Designing a Minibinder for a Streptomyces Anti-Anti-Sigma Factor

The target is an anti-anti-sigma factor from Streptomyces.

Target sequence: MEVLAYRADGAVAVEIPGVIDFHQRRDVLETLLGHLRACEEPELVVHLHDCLVTSTALDILCELHSAATEHAVAVRVMVPPLAVKVFTVTGLEHLLNVRPTEQAGRV

Starting binder sequence: MSEKAREFLKFMSKMNKELRELAKSGKYTERELAEYAVKKARKFLKRRGESDKEALEVLASNFAEDMSVSEEKIREAVEEISELVDEEFQ

Computed backbone of the complex, before any changes:
């Protein structure tokens, strides 16, 4: 999975284009932790572009949040509008500062 | 971390393990595994006082990867879970 990262607006942004499944757990987590350790901004923003949020994805994001707290970096998770519900149902919305993307592919 | 989130993470860990063991056993069809996931998710939500159809669908779908070996199959499992949930709510 190709992960794009860049700095913008006081944050490091990381874009995850596809579904995170359990086969990708180690690679995705290691990539995110690498960006966290290199993060010189107060915030790390993770963009999930696929509305299918797996238990592996949730577990990775929780582990990232814990590590980010140790580094004094805030985590924000941006998701497609259809994916917000999984975070509210699980109780993870506030922990991960989840927000829907403002544009769902129409302008 | 909230109590709601802690309870979910414990439930998620247990469900991941159980479903992977059931799938690995080779004794169950994908539909039977989906039925199990929906049943357990409904029980979890009921304990929280939540009976919303969408909540059941998204929670049960969270476990679709435990039933499948490829992304295409994961999406098929999500569709099957959606059908089962639709049947329960008419």
């Amino acid at each position: 999975m190709e992960v794009l990262a860049y700095r913008a607006d006081g944050a490091v942004a990381v874009e995850i284009p596809g579904v995170i499944d359990f086969h990708q757990r180690r690679d995705v987590l290691e990539t995110l932790l690498g960006h966290l350790r290199a993060c010189e901004e107060p915030e790390l923003v993770v963009h999930l572009h696929d509305c299918l949020v797996t238990s592996t994805a949730l577990d990775i994001l929780c582990e990232l949040h814990s590590a980010a707290t140790e580094h004094a970096v805030a985590v924000r998770v941006m998701v497609p509008p259809l994916a917000v519900k999984v975070f509210t149902v699980t109780g993870l919305e506030h922990l991960l500062n989840v927000r829907p993307t403002e544009q769902a592919g129409r302008v | 971390m909230s109590e709601k989130a802690r309870e979910f993470l414990k439930f998620m860990s247990k469900m991941n393990k159980e479903l992977r063991e059931l799938a690995k056993s080779g004794k169950y069809t994908e539909r039977e595994l989906a039925e199990y996931a929906v049943k357990k998710a409904r029980k979890f939500l009921k304990r929280r006082g939540e009976s919303d159809k969408e909540a059941l669908e998204v929670l049960a779908s969270n476990f679709a990867e435990d039933m499948s070996v490829s992304e295409e199959k994961i999406r098929e499992a999500v569709e099957e879970i959606s059908e089962l949930v639709d049947e329960e709510f008419q």

All structures and binding outcomes described here come from computation, and none has been measured.

Trial 1 applies M1K, E65K and I74V to the starting design, the first template. Predicted affinity is far lower, with no reliable binding arrangement. Binder M1 and I74 only graze the target, but E65, in helix 3, hydrogen bonds to target S55 and T56 and the backbones of F22 and T56. Lysine cannot accept hydrogen bonds as a carboxylate does, making E65K the likeliest cause.

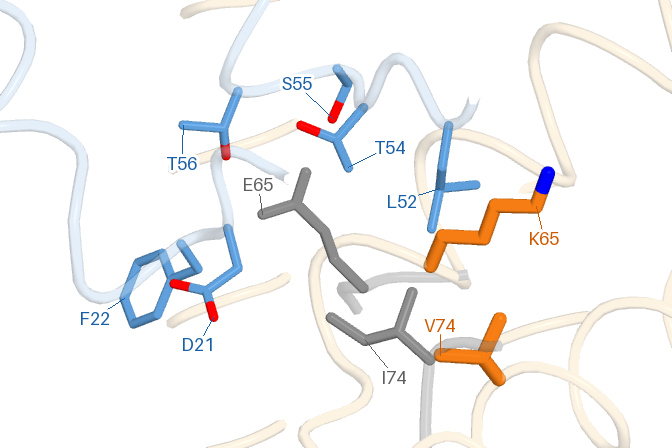
E65K and I74V near target D21, F22, L52 and T54 to T56, with old side chains gray, new ones orange and target residues blue. Throughout, dashed lines are the polar contacts of just the one model drawn; a bond that most other predictions lack is treated as absent in the text.

Trial 2 makes F8Y, N62V and E65D. The calculation strongly favors this design, which becomes the template. In helix 1, Y8 keeps the phenylalanine's contacts with target L58, T90 and L92. In helix 3, V62 gives up a hydrogen bond to the target V53 backbone but gains packing against L58, while D65 still bonds to target S55 and T56. Nonpolar packing beside a shorter, less flexible carboxylate may suit this site, though the edits' contributions cannot be separated.

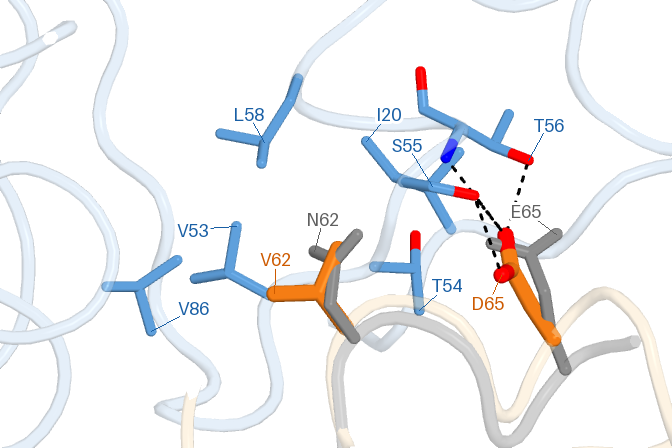
E65D and N62V beside target V53 to T56, L58 and V86.

Trial 3 introduces L45I, E54L and R75E, and the predicted effect is strongly negative. Binder I45 loses a marginal contact in helix 2, and L54 in helix 3 shifts from target K85 to V89. In helix 4, R75 forms a salt bridge with target D50 and lies against L52, whereas E75 does neither. Reversing the charge near an aspartate plausibly contributes to the loss.

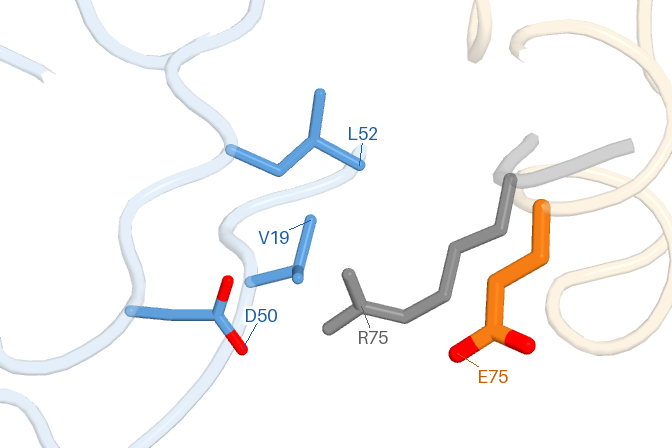
R75E near target V19, D50 and L52.

Trial 4, with N16R, E54F and D66G, comes out far behind in the prediction. In helix 1, R16 retains the hydrogen bond to target S55 and adds a salt bridge to D59, but approaches the positive R25. Binder F54 still rests on target K85, and G66 loses a faint contact with S55. Charge repulsion, or glycine destabilizing helix 3, could outweigh the new salt bridge.

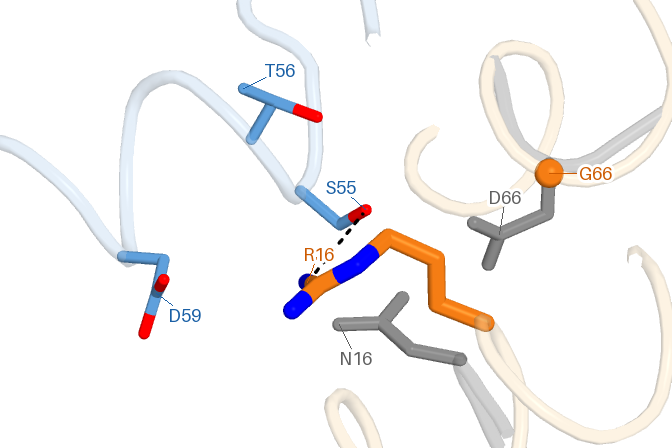
N16R and D66G near target S55, T56 and D59.

Trial 5 combines D52Y, E54K and D65M. Predicted affinity falls sharply, and the binder has no dependable placement. Methionine cannot reproduce the hydrogen bonds from binder D65 to target S55 and T56. The other edits remove acidic side chains, in a loop and helix 3, from beside target K85, which may compound the damage.

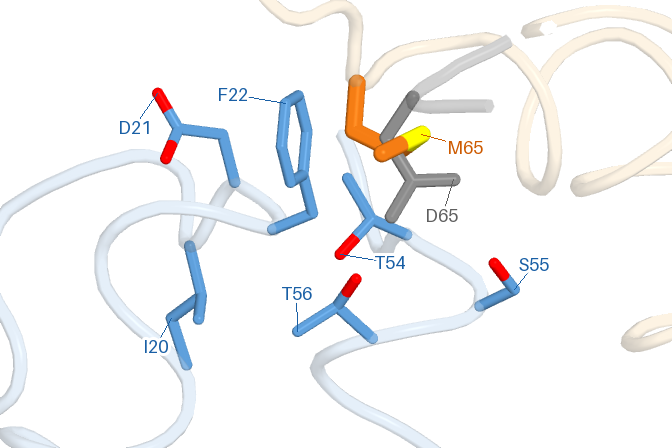
D65M beside target I20 to F22 and T54 to T56.

Trial 6 tests L9Q, R20E and L59T. The calculation strongly disfavors them and finds no convincing complex. In the template, helix 1 residue L9 brushes target C62, R20 lies against target F22, and helix 3 residue L59 skims target V89 and T90. Such light contacts explain little, although making both leucines polar might weaken the binder's own core.

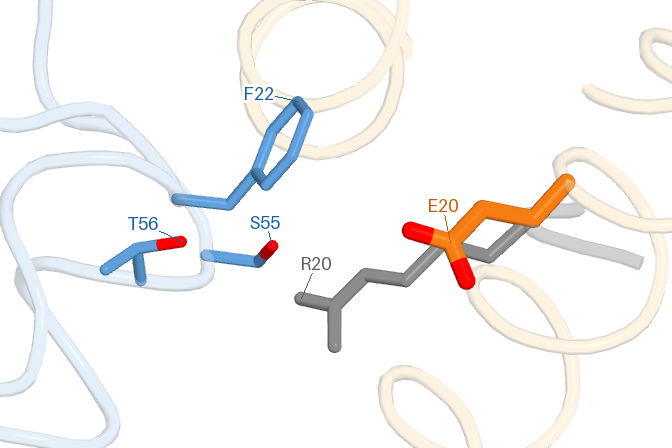
R20E near target F22, S55 and T56.

Trial 7 makes S51L, M67I and V69E. Predicted affinity is higher, and all three edits pass into the template. Binder positions 51, in a loop, and 67, in helix 3, have no lasting target contact before or after. Loop residue E69 replaces valine's packing against target H23 with a hydrogen bond, a reasonable match for a polar imidazole ring. Helix 1 also resettles, with L9 reaching target L92 and Y8 moving toward V89, so the gain may have several sources.

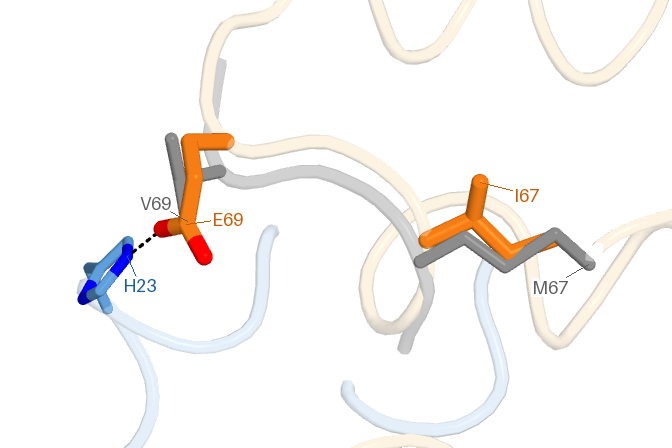
V69E and M67I with target H23.

Trial 8 introduces M15F, A60G and E87K, and the predicted effect is negative. These positions, in helices 1, 3 and 4, form no stable target contacts in either design. Binder L9 and M12 lose their packing on target L92 and L58, so the effect may be indirect, perhaps through altered helix packing or the flexibility of glycine.

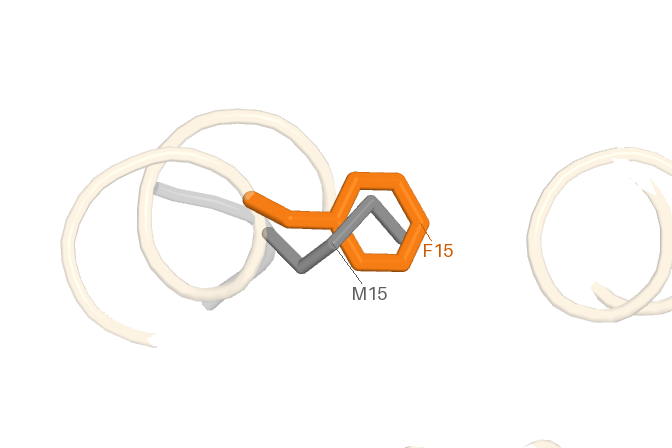
M15F, with no target residue close enough to be drawn.

Trial 9, comprising Y8T, A55V and V58I, is disfavored by the calculation. Binder T8 keeps target T90 but lacks the aromatic ring's reach to V89. In helix 3, V55 and I58 add bulk without finding new partners, still meeting target V89 and the K85, V86 and V89 patch, respectively. Binder K4 also loses its hydrogen bond to the target T88 backbone, suggesting a disturbed fit.

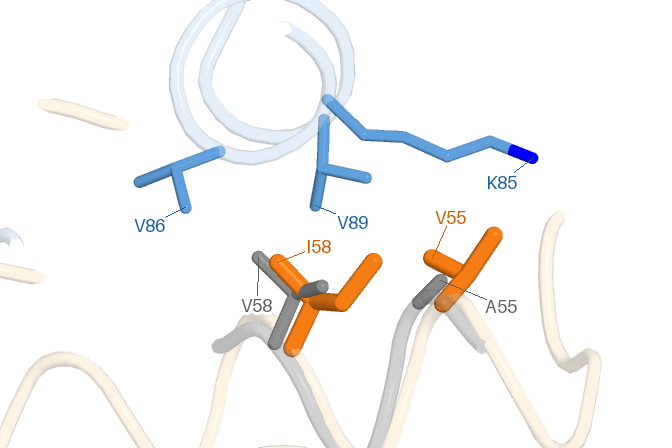
V58I and A55V against target K85, V86 and V89.

Trial 10 makes M1D, M12A and R20L. Predicted affinity is essentially unchanged, and the template is kept. The binder's first residue moves from target L95 to H94, and L20 rests on target F22 as arginine does. Binder A12 gives up methionine's contacts with target L58 and T90, while Y8 picks up L58 and L92. The methionine's packing thus appears dispensable in this combination.

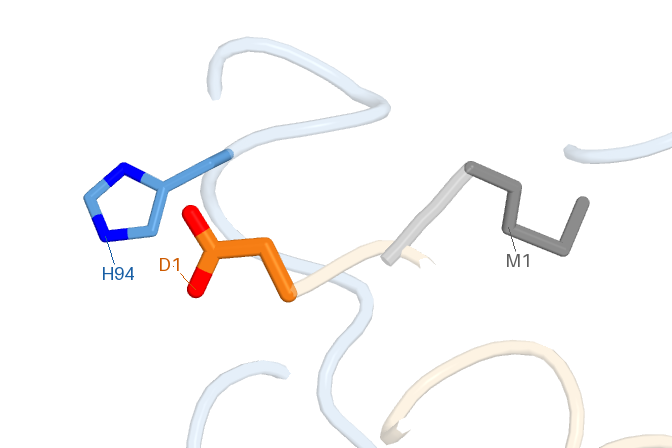
M1D near target H94, with the old binder laid onto the new pose.

Trial 11 applies R20E, A55I and I74V and comes out behind in the prediction. Binder E20 retains only a glancing contact with target F22, whose ring probably suits the longer nonpolar stretch of arginine or leucine better. Binder I55 stays on target V89, and V74 in helix 4 packs against target L52. The hydrogen bond from binder E69 to target H23 also disappears.

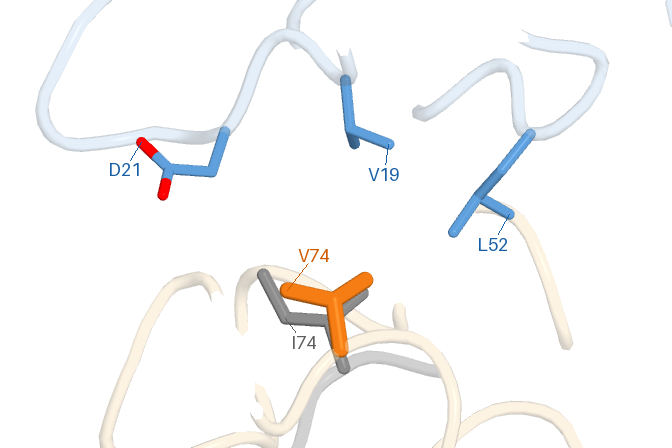
I74V near target V19, D21 and L52.

Trial 12 tests L9V, M12T and I74L, giving much lower predicted affinity. Binder L74 gains packing on target V19, L52 and T54, but V9 loses target C62 and L92, and T12 loses L58 and T90. Since alanine is tolerated at position 12 in trial 10, the shortened residue 9 is a likelier suspect, as is placing two beta-branched residues in helix 1.

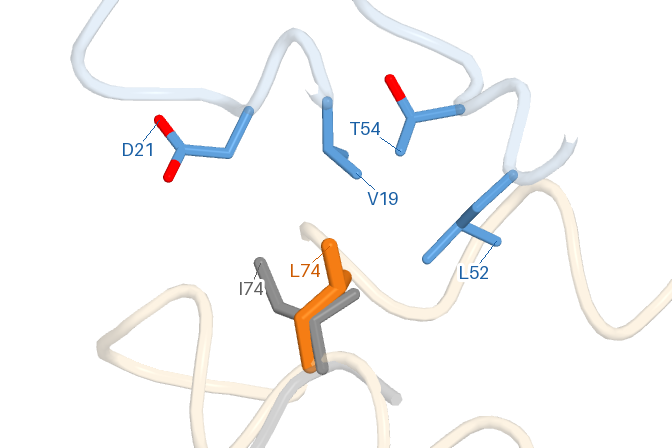
I74L against target V19, D21, L52 and T54.

Trial 13 combines A5Q, L9Y and D65S. The predicted effect is large and negative. In helix 1, Q5 only grazes target L95, where alanine skims T90 to L92, and Y9 keeps target C62 but loses L92. Binder S65 hydrogen bonds to target S55 and T56, yet lacks aspartate's contact with D21 and its bond to the F22 backbone. A small hydroxyl may be unable to span this site.

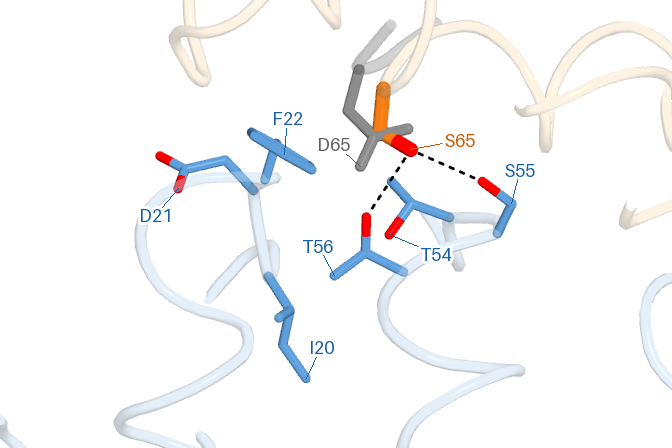
D65S beside target I20 to F22 and T54 to T56.

Trial 14 introduces K4L, A55W and D65W. The design falls far behind in the prediction, without a credible bound position. Leucine cannot supply the hydrogen bonds that binder K4, in helix 1, donates to the target T88 and V89 backbone. The tryptophans probably crowd target V89 and the polar site around T56.

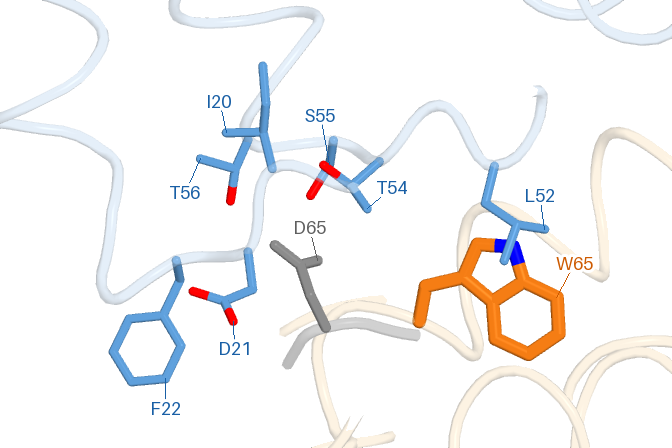
D65W near target I20 to F22, L52 and T54 to T56.

Trial 15 makes Y8F, V62N and D65E, restoring the starting residues, and predicted affinity is lower. Binder F8 settles on target L58, T90 and L92, and E65 is well hydrogen bonded. Binder N62 keeps a backbone bond to target S55 but loses valine's packing on T54 and S55. The result supports the trial 2 edits as a group without isolating any of them.

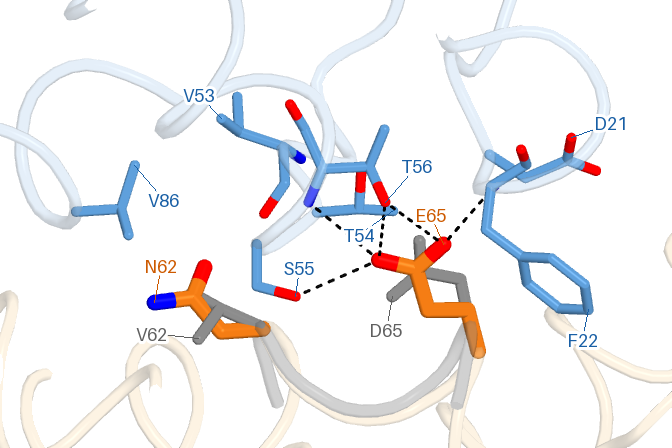
D65E and V62N near target D21, F22, V53 to T56 and V86.

Trial 16, with L9F, V62M and R75G, is disfavored by the calculation. Binder F9 preserves leucine's contacts, and M62 extends to target L58, V86 and T90. Binder G75, however, abandons the salt bridge to target D50 and the packing on L52. That loss, together with glycine's poor helix propensity, may mask any benefit from methionine.

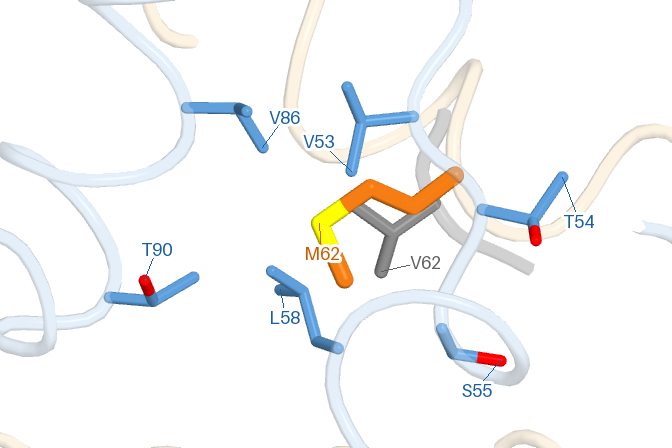
V62M among target V53 to S55, L58, V86 and T90.

Trial 17 applies K4L, A55I and E71Q, and predicted affinity is far lower. In helix 4, Q71 removes a negative charge near target D50 and hydrogen bonds to target Q24 and the V19 backbone. Binder I55 still meets target V89, while L4 keeps G91 but loses lysine's backbone hydrogen bonds. The changes at positions 4 and 55 seem more likely to be responsible than the well-matched glutamine.

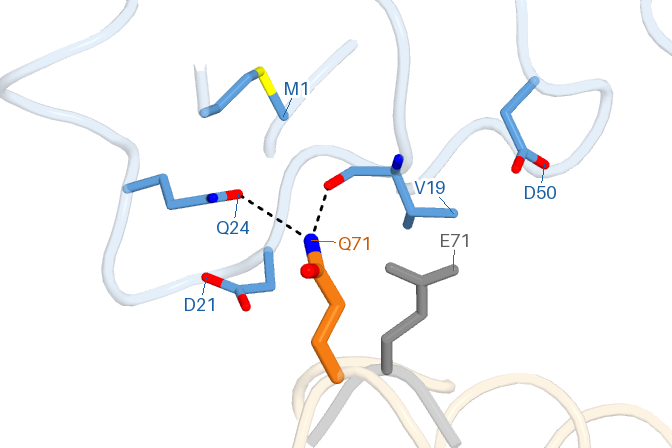
E71Q near target M1, V19, D21, Q24 and D50.

The best design is the template from trial 7, carrying F8Y, S51L, N62V, E65D, M67I and V69E. It comes out far ahead of the start in the prediction, with a confidently modelled interface.

Final binder sequence: MSEKAREYLKFMSKMNKELRELAKSGKYTERELAEYAVKKARKFLKRRGELDKEALEVLASVFADDISESEEKIREAVEEISELVDEEFQ

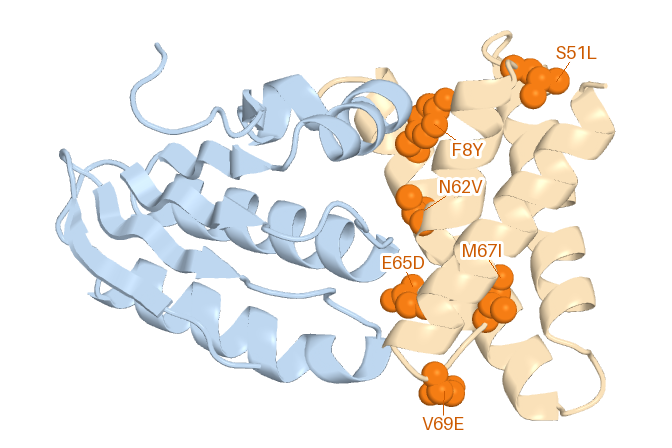
The final complex, with the target pale blue, the binder pale orange and side chains that differ from the start as orange spheres.

For this target, the predictions favor a carboxylate at binder position 65, aspartate in the best design, facing target T56 and the F22 backbone, with a compact valine at 62 against target T54 and S55. Around this center they favor K4 bonding to the target T88 and V89 backbone, an aromatic residue at 8 and leucine at 9 on the patch around target T90 and L92, and small nonpolar residues at 55 and 58 against target V89. Binder E69 beside target H23 and R75 beside target D50 complete the interface, while positions 1 and 12 appear more forgiving.

The predictions disfavor designs that lose the carboxylate at binder position 65, the lysine at 4 or the arginine at 75, and those that enlarge residue 55, put glutamate at 20 or introduce glycine into a helix. Because every trial combines edits, these preferences are inferred from recurring patterns and remain unproven for any single position.